# Reshaping a minibinder against dihydrofolate reductase

Target, dihydrofolate reductase: MEISLIAAIGKNNEIGLDNKLLWRCKEDFDWFKKHTYNKPVVMGRKTYESIGKPLEGRINIVLSRDESYSPHPSVLVLPSVAAVFSELKKYREVMIIGGANVYKQFMPFANRLYLTELEKEFEADSFFPSFVKEDYRECFGEEGTQDVGFKYEFKVYRKKLSKEGQ

Starting minibinder, 80 residues: NENATAGEITRAELLKILSEQAAEAYAEDRADIEAEYAASQRGEGTMTREEFERLLAELPENFEQELRRVRRQVDAIMAQ

Here is the predicted structure of the unmutated complex.
């Protein structure tokens, strides 16, 4: 079982403001769908409520400690990181789709990062966790093609075997 | 019952999952080093034989360090 994080991030790792995404385009929506379809997706409660319904063609998991939270018959609510490992261990790849707190909890276990890197600074109140780029290998990179007023790139990073000290 | 209920995991199960991730990372790093050296032998890279041998020799120690980190992560998760 591998853990992957998927996000669109601004120049300073910005991901959201007031529980809303900072940016949308069709190419990024297609990228997100391509890499999440037919996989488990793990998200926080606020992220689920912002989406408003289960993502079609995916196994939807919401991370919440509220035992009474049951937003939809097809959504699995799990209380912890350990519960995610327990329930989803049979899957090859589990996709972490946000928000900031859920990214932070899973970053230590991340095997891959699927990042849409936006060459723009955004006003934001939530951020993708800081990470040391030297701990990762870029294994895919492609520029976005839509005219959105700034450059953006689709990147995949794979976690290297850790070394302590440089 | 040999299986925990939903949301439960044993220390042994979690250690197995995270150790298998570490083994995958080891195999991928080794394959990357080998591929880069093969490309360099074709004139498509700059890795010397000395650098190749040094990087391969470091991998077992890096893997042992990763497994120690995995054990600390397991302990932290199980303590919650």

The binder meets the target with an N-terminal loop and two helices. It covers a hydrophobic patch around target Phe85 and Phe109, with Lys89 at the rim. It also reaches target Met1, Glu2 and Asn111, the basic pair Arg137 and Arg158, and Leu161 in the target's tail.

All structures and binding outcomes here are computed, not measured. Each round alters the parent, meaning the best design so far, and every change is in the binder.

## The second helix

Problem 1. What is your verdict on L59Y: a help, a hindrance or neither for predicted binding?

Solution. A hindrance, so the parent stays. Binder Leu59 only grazes target Leu161, and the tyrosine variant cannot be placed reliably on the target. A larger, rigid ring may fit poorly here, but no new contacts are available to confirm that.

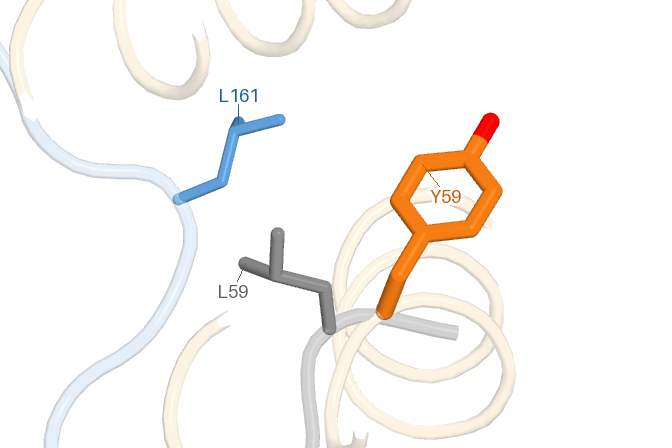
L59Y beside target Leu161, with the old side chain gray, the new one orange and target residues blue. Throughout, dashed lines are the polar contacts of just the one model drawn; the text follows the consensus of the predictions, so the two can differ.

Problem 2. If I77L is the only difference from the parent, does predicted binding remain the same?

Solution. No, it increases, and I77L is carried forward. Binder Ile77 rests against target Ala82 and Phe109, whereas leucine keeps Phe109 and trades Ala82 for Val81 and Phe85. Branching farther from the backbone probably suits this hydrophobic patch better. Binder Arg69 also picks up a contact with target Gln166.

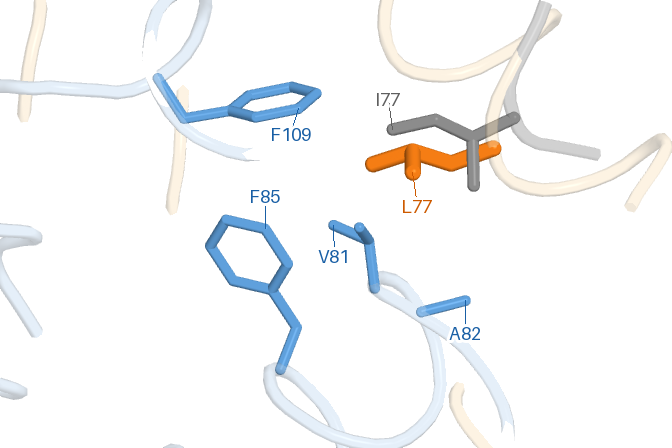
I77L with target Val81, Ala82, Phe85 and Phe109.

## The first helix

Problem 3. If I introduce E13Y+E28W, does predicted binding go down?

Solution. Yes, it drops sharply, and neither change is kept. In the parent, binder Glu13 forms a salt bridge with target Lys89, and binder Glu28 with target Arg158. Aromatic rings remove both charges, and no dependable complex emerges. Losing those pairings is a plausible cause, though the two effects cannot be separated.

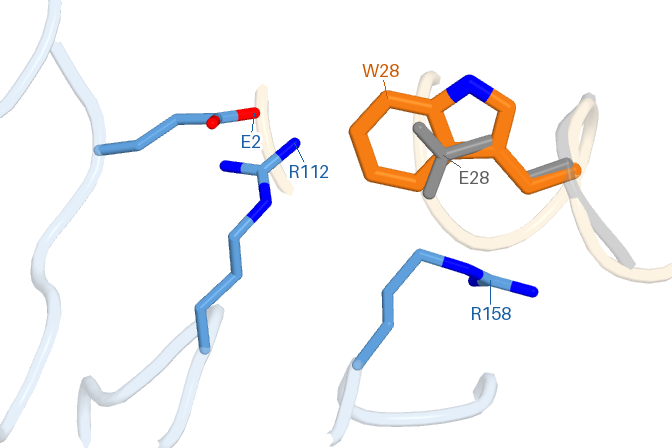
E28W, laid onto the parent's pose, with target Glu2, Arg112 and Arg158.

Problem 4. What does A25D do to the binder's predicted affinity?

Solution. It lowers it, and the parent stands. Binder Ala25 sets its methyl group against target Leu161. With aspartate the binding arrangement is uncertain, perhaps because a carboxylate is costly to bury beside a hydrophobic side chain.

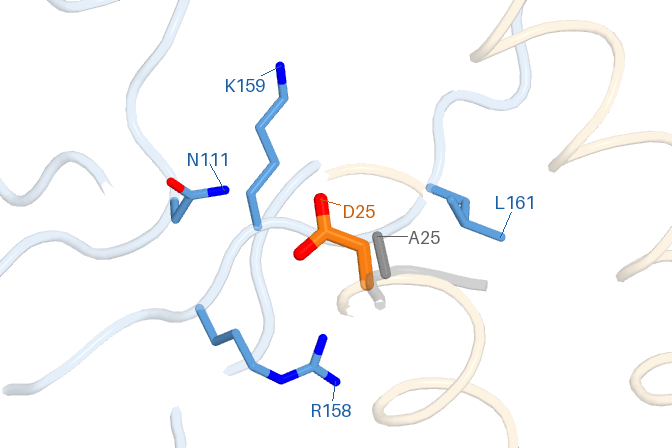
A25D with target Asn111, Arg158, Lys159 and Leu161.

Problem 5. Is I17W+D32A favorable or unfavorable for predicted binding?

Solution. Strongly unfavorable, so the pair is dropped. Binder Ile17 lies against target Met1 and Phe85, while binder Asp32 forms salt bridges with target Arg137 and Arg158. The variant has no trustworthy placement. Crowding by tryptophan, loss of the acid or both could be responsible.

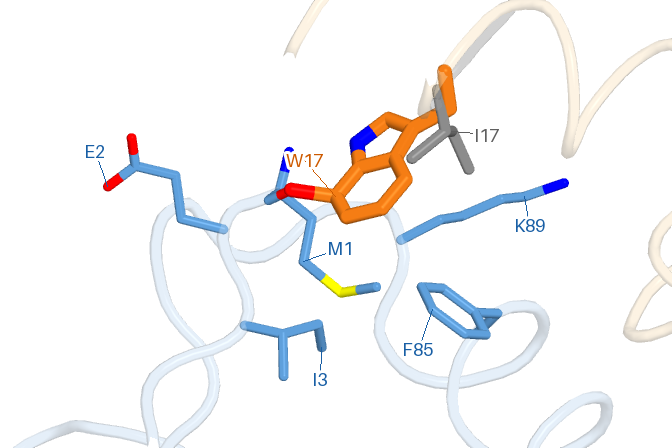
I17W with target Met1, Glu2, Ile3, Phe85 and Lys89.

Problem 6. Is predicted binding gained or reduced with Q21N?

Solution. Gained by a wide margin, and this variant becomes the parent. Binder Gln21 hydrogen-bonds to the backbone of target Met1 and touches Asn111. Asparagine keeps that bond, adds one to target Asn111 and contacts Glu2, while binder Arg69 leaves target Gln166. The shorter amide seems to fit this polar corner better.

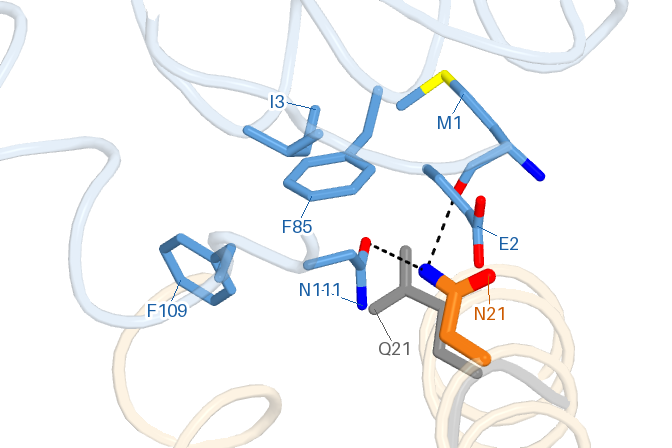
Q21N with target Met1, Glu2, Asn111 and their neighbors.

Problem 7. Would you call E13W a help, a hindrance or neither for predicted binding?

Solution. A major hindrance, and the parent stays. Tryptophan cannot reproduce the salt bridge from binder Glu13 to target Lys89, and the complex is no longer modelled with confidence. Position 13 therefore matters by itself, whether through lost charge or added bulk.

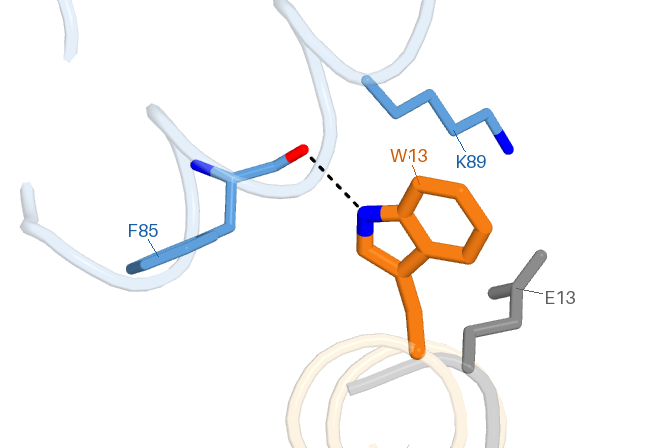
E13W with target Phe85 and Lys89.

## Around target Phe85 and Ser86

Problem 8. With E8G as the only difference from the parent, is binding expected to stay the same?

Solution. No, it is expected to increase, and E8G is kept. In the binder's loop, Glu8 only brushes target Ser86, but glycine hydrogen-bonds to it through the backbone. Binder Ile9 also gains contact with target Ala82, so glycine's flexibility may let the loop settle closer. The bond from binder Asn21 to target Asn111 disappears, suggesting that it is dispensable.

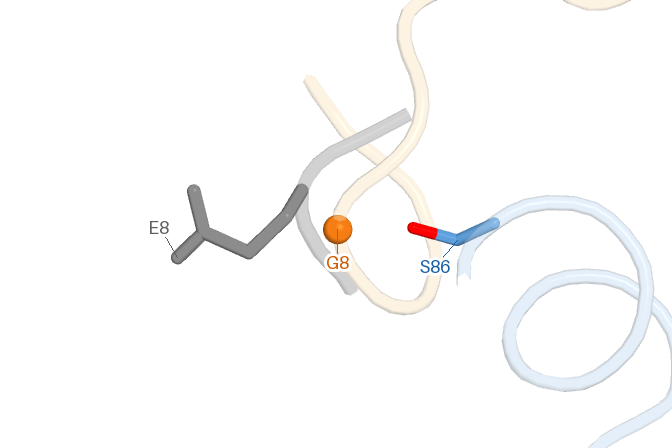
E8G beside target Ser86.

Problem 9. So if I introduce E13L, does predicted binding go down?

Solution. Yes, it falls steeply, and the parent stands. Binder Leu13 touches target Ser86 in place of the salt bridge to Lys89. Nearby, binder Gly8 loses its hydrogen bond and Ile9 leaves target Phe85. New contacts with target Ala82, Ala83 and Glu164 evidently do not compensate. Tyrosine, tryptophan and leucine all lack glutamate's charge, which points to the salt bridge as the important feature.

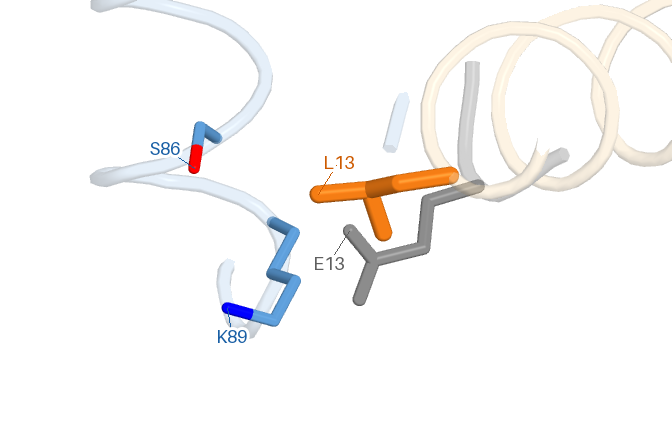
E13L with target Ser86 and Lys89.

Problem 10. What does L18V+D32I do to predicted affinity?

Solution. Nothing meaningful, so the parent is retained. Binder Val18 touches target Phe85 and Phe109 just as leucine does. Binder Ile32 stays against target Arg137 but gives up aspartate's salt bridges. Among other shifts, binder Asp29 switches its pairing from target Arg158 to Arg137. The pair is tolerated, although opposing effects could be cancelling.

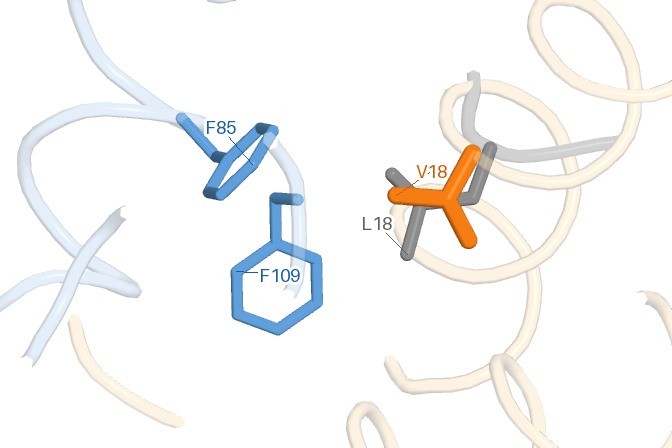
L18V with target Phe85 and Phe109.

## The target's tail

Problem 11. Do you expect E66L to be favorable or unfavorable for binding?

Solution. It is predicted to be strongly unfavorable and is not kept. Both side chains at this second-helix position touch target Leu161, so the direct contact does not explain the result. Elsewhere, binder Ile9 leaves target Ala82, binder Ala25 leaves target Leu161, and binder Asp29 loses its salt bridge to target Arg158. The binder may be sitting differently as a whole.

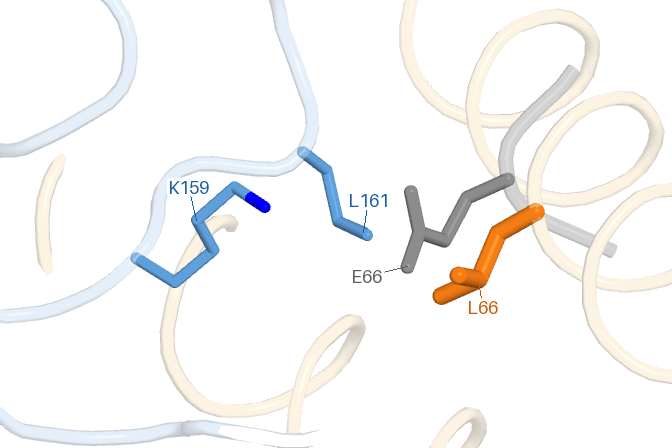
E66L with target Lys159 and Leu161.

Problem 12. Is modelled binding gained or reduced with E24R+N62L?

Solution. Gained, and both changes enter the parent. Binder Glu24, on the first helix, hardly reaches the like-charged target Glu2, whereas arginine forms a salt bridge with it. On the second helix, binder Asn62 touches only target Leu161, while leucine extends along Ser162 and Lys163 too. Binder Asp29 loses its packing against target Leu161. Charge pairing and broader packing could each help, but neither is tested alone.

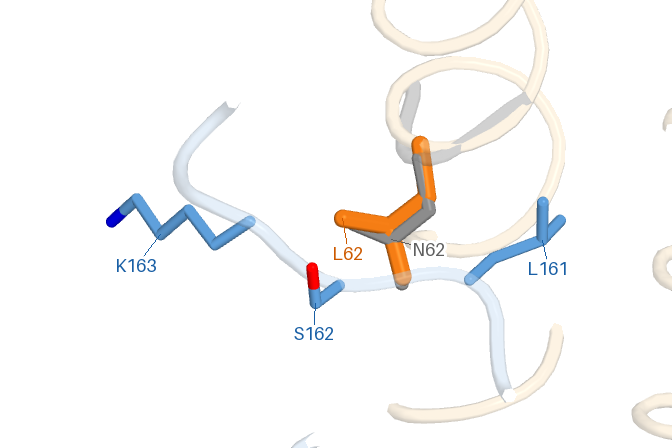
N62L with target Leu161, Ser162 and Lys163.

Problem 13. What is your verdict on D29S+L62S: a help, a hindrance or neither for predicted binding?

Solution. A hindrance, so the parent stays. Binder Ser29 preserves aspartate's hydrogen bond to the backbone of target Leu161, but loses the Arg158 salt bridge and the Lys160 contact. Binder Ser62 reaches only target Leu161, giving up Ser162 and Lys163. Both changes thin the contact with the tail, and either may account for the loss.

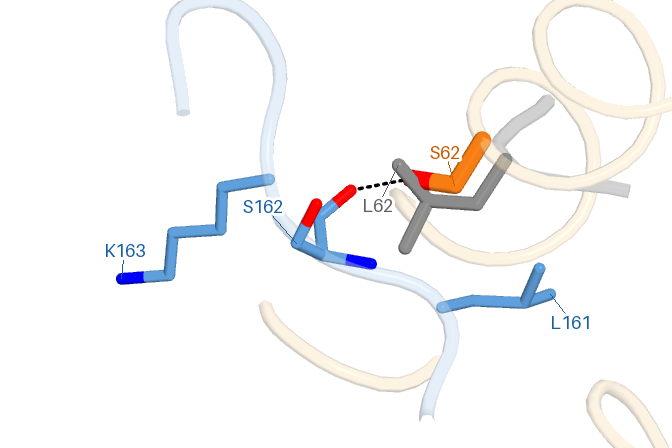
L62S with target Leu161, Ser162 and Lys163.

## From the binder's loop to the target's arginines

Problem 14. If A6N is the only difference from the parent, does predicted binding remain the same?

Solution. Yes, about the same, and the change is not carried forward. In the binder's loop, Ala6 skims target Ala82 and asparagine makes fuller contact. Extra contact at this edge apparently adds little.

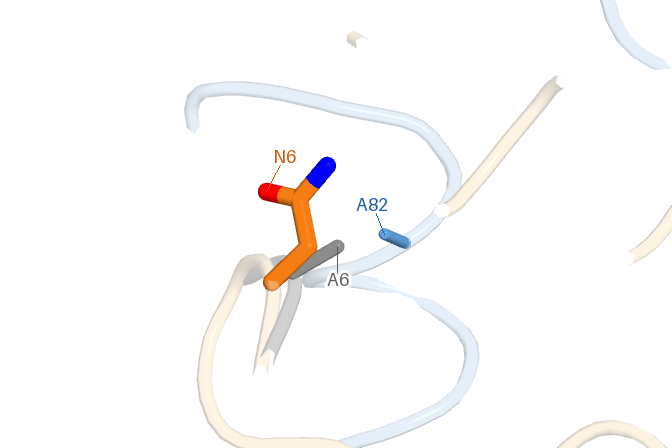
A6N beside target Ala82.

Problem 15. If I introduce Y26F, does computed binding go down?

Solution. No, it holds steady, and the parent is retained. Tyrosine and phenylalanine at binder position 26, on the first helix, both lie against target Leu161. The ring probably supplies the contact, with little help from the hydroxyl.

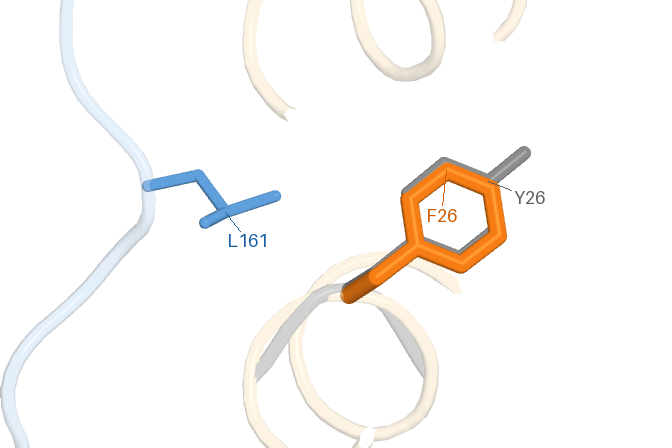
Y26F beside target Leu161.

Problem 16. What does D32W do to the binder's predicted affinity?

Solution. Nothing meaningful, and the parent stands. Binder Trp32 still lies against target Arg137, without aspartate's salt bridges to Arg137 and Arg158. As in round 10, binder Asp29 switches from target Arg158 to Arg137, which may compensate. This tolerance casts suspicion on I17W in round 5, although D32A is never tested alone.

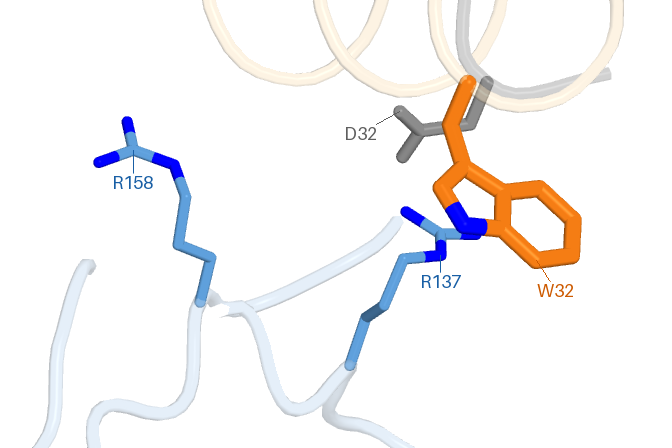
D32W with target Arg137 and Arg158.

Problem 17. Is D29L+R69K favorable or unfavorable for predicted binding?

Solution. Strongly unfavorable, and neither change is kept. Binder Leu29 touches target Leu161 but loses aspartate's hydrogen bond to that residue's backbone, along with the Arg158 salt bridge and Lys160 contact. On the second helix, binder Lys69 loses arginine's bond to the backbone of target Pro108 and remains near the like-charged Lys159. Binder Glu28 and Asp32 also lose contacts with the target's arginines. A disrupted polar network is a likely cause, but neither change can be singled out.

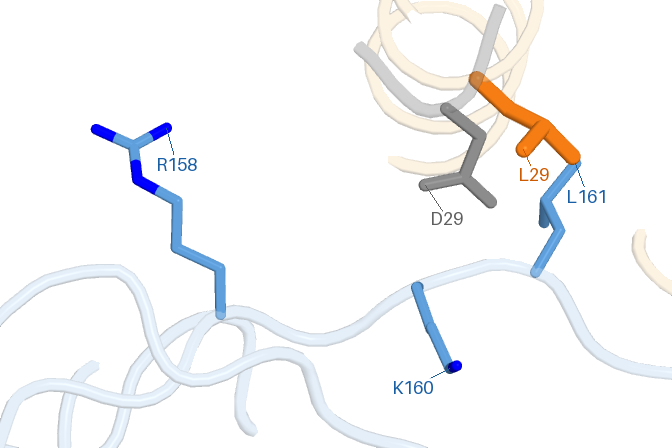
D29L with target Arg158, Lys160 and Leu161.

## The whole interface

The best design is the round 12 variant, carrying E8G+Q21N+E24R+N62L+I77L. Its interface is modelled with confidence, and its predicted binding is far better than that of the starting design.

Final sequence: NENATAGGITRAELLKILSENAARAYAEDRADIEAEYAASQRGEGTMTREEFERLLAELPELFEQELRRVRRQVDALMAQ

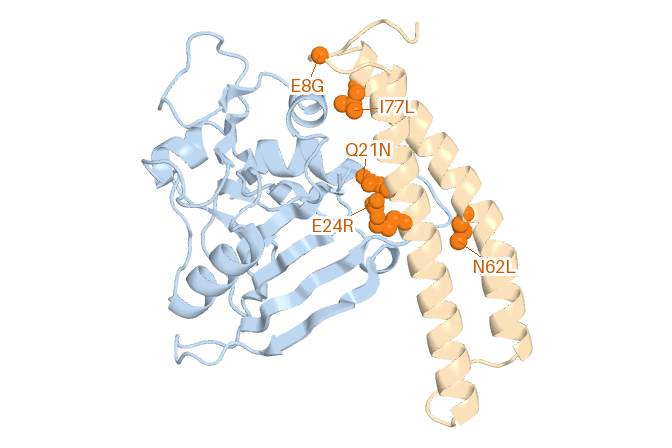
The final complex, with the target pale blue, the binder pale orange and side chains that differ from the start as orange spheres.

## What this target wants

The predictions favor aliphatic side chains over the patch around target Phe85 and Phe109, supplied by binder Ile9, Leu14, Ile17, Leu18 and Leu77. Shape matters, with leucine preferred to isoleucine at 77. Target Leu161 is a second packing center, surrounded by binder Ala25, an aromatic ring at 26, Leu62 and Glu66.

Around these patches, the predictions favor binder Glu13 facing target Lys89, a flexible binder Gly8 beside target Ser86, and the short amide of binder Asn21 near target Met1. Binder Arg24 opposite target Glu2 and binder Glu28 and Asp29 opposite target Arg158 also look suitable. Their support, like that for binder Leu62 and Arg69, comes only from paired changes.

Binder positions 6 and 32 appear to allow some freedom. The predictions argue against uncharged replacements at 13, aspartate at 25, tyrosine at 59, leucine at 66 and, less certainly, tryptophan at 17 or removal of the acid at 29.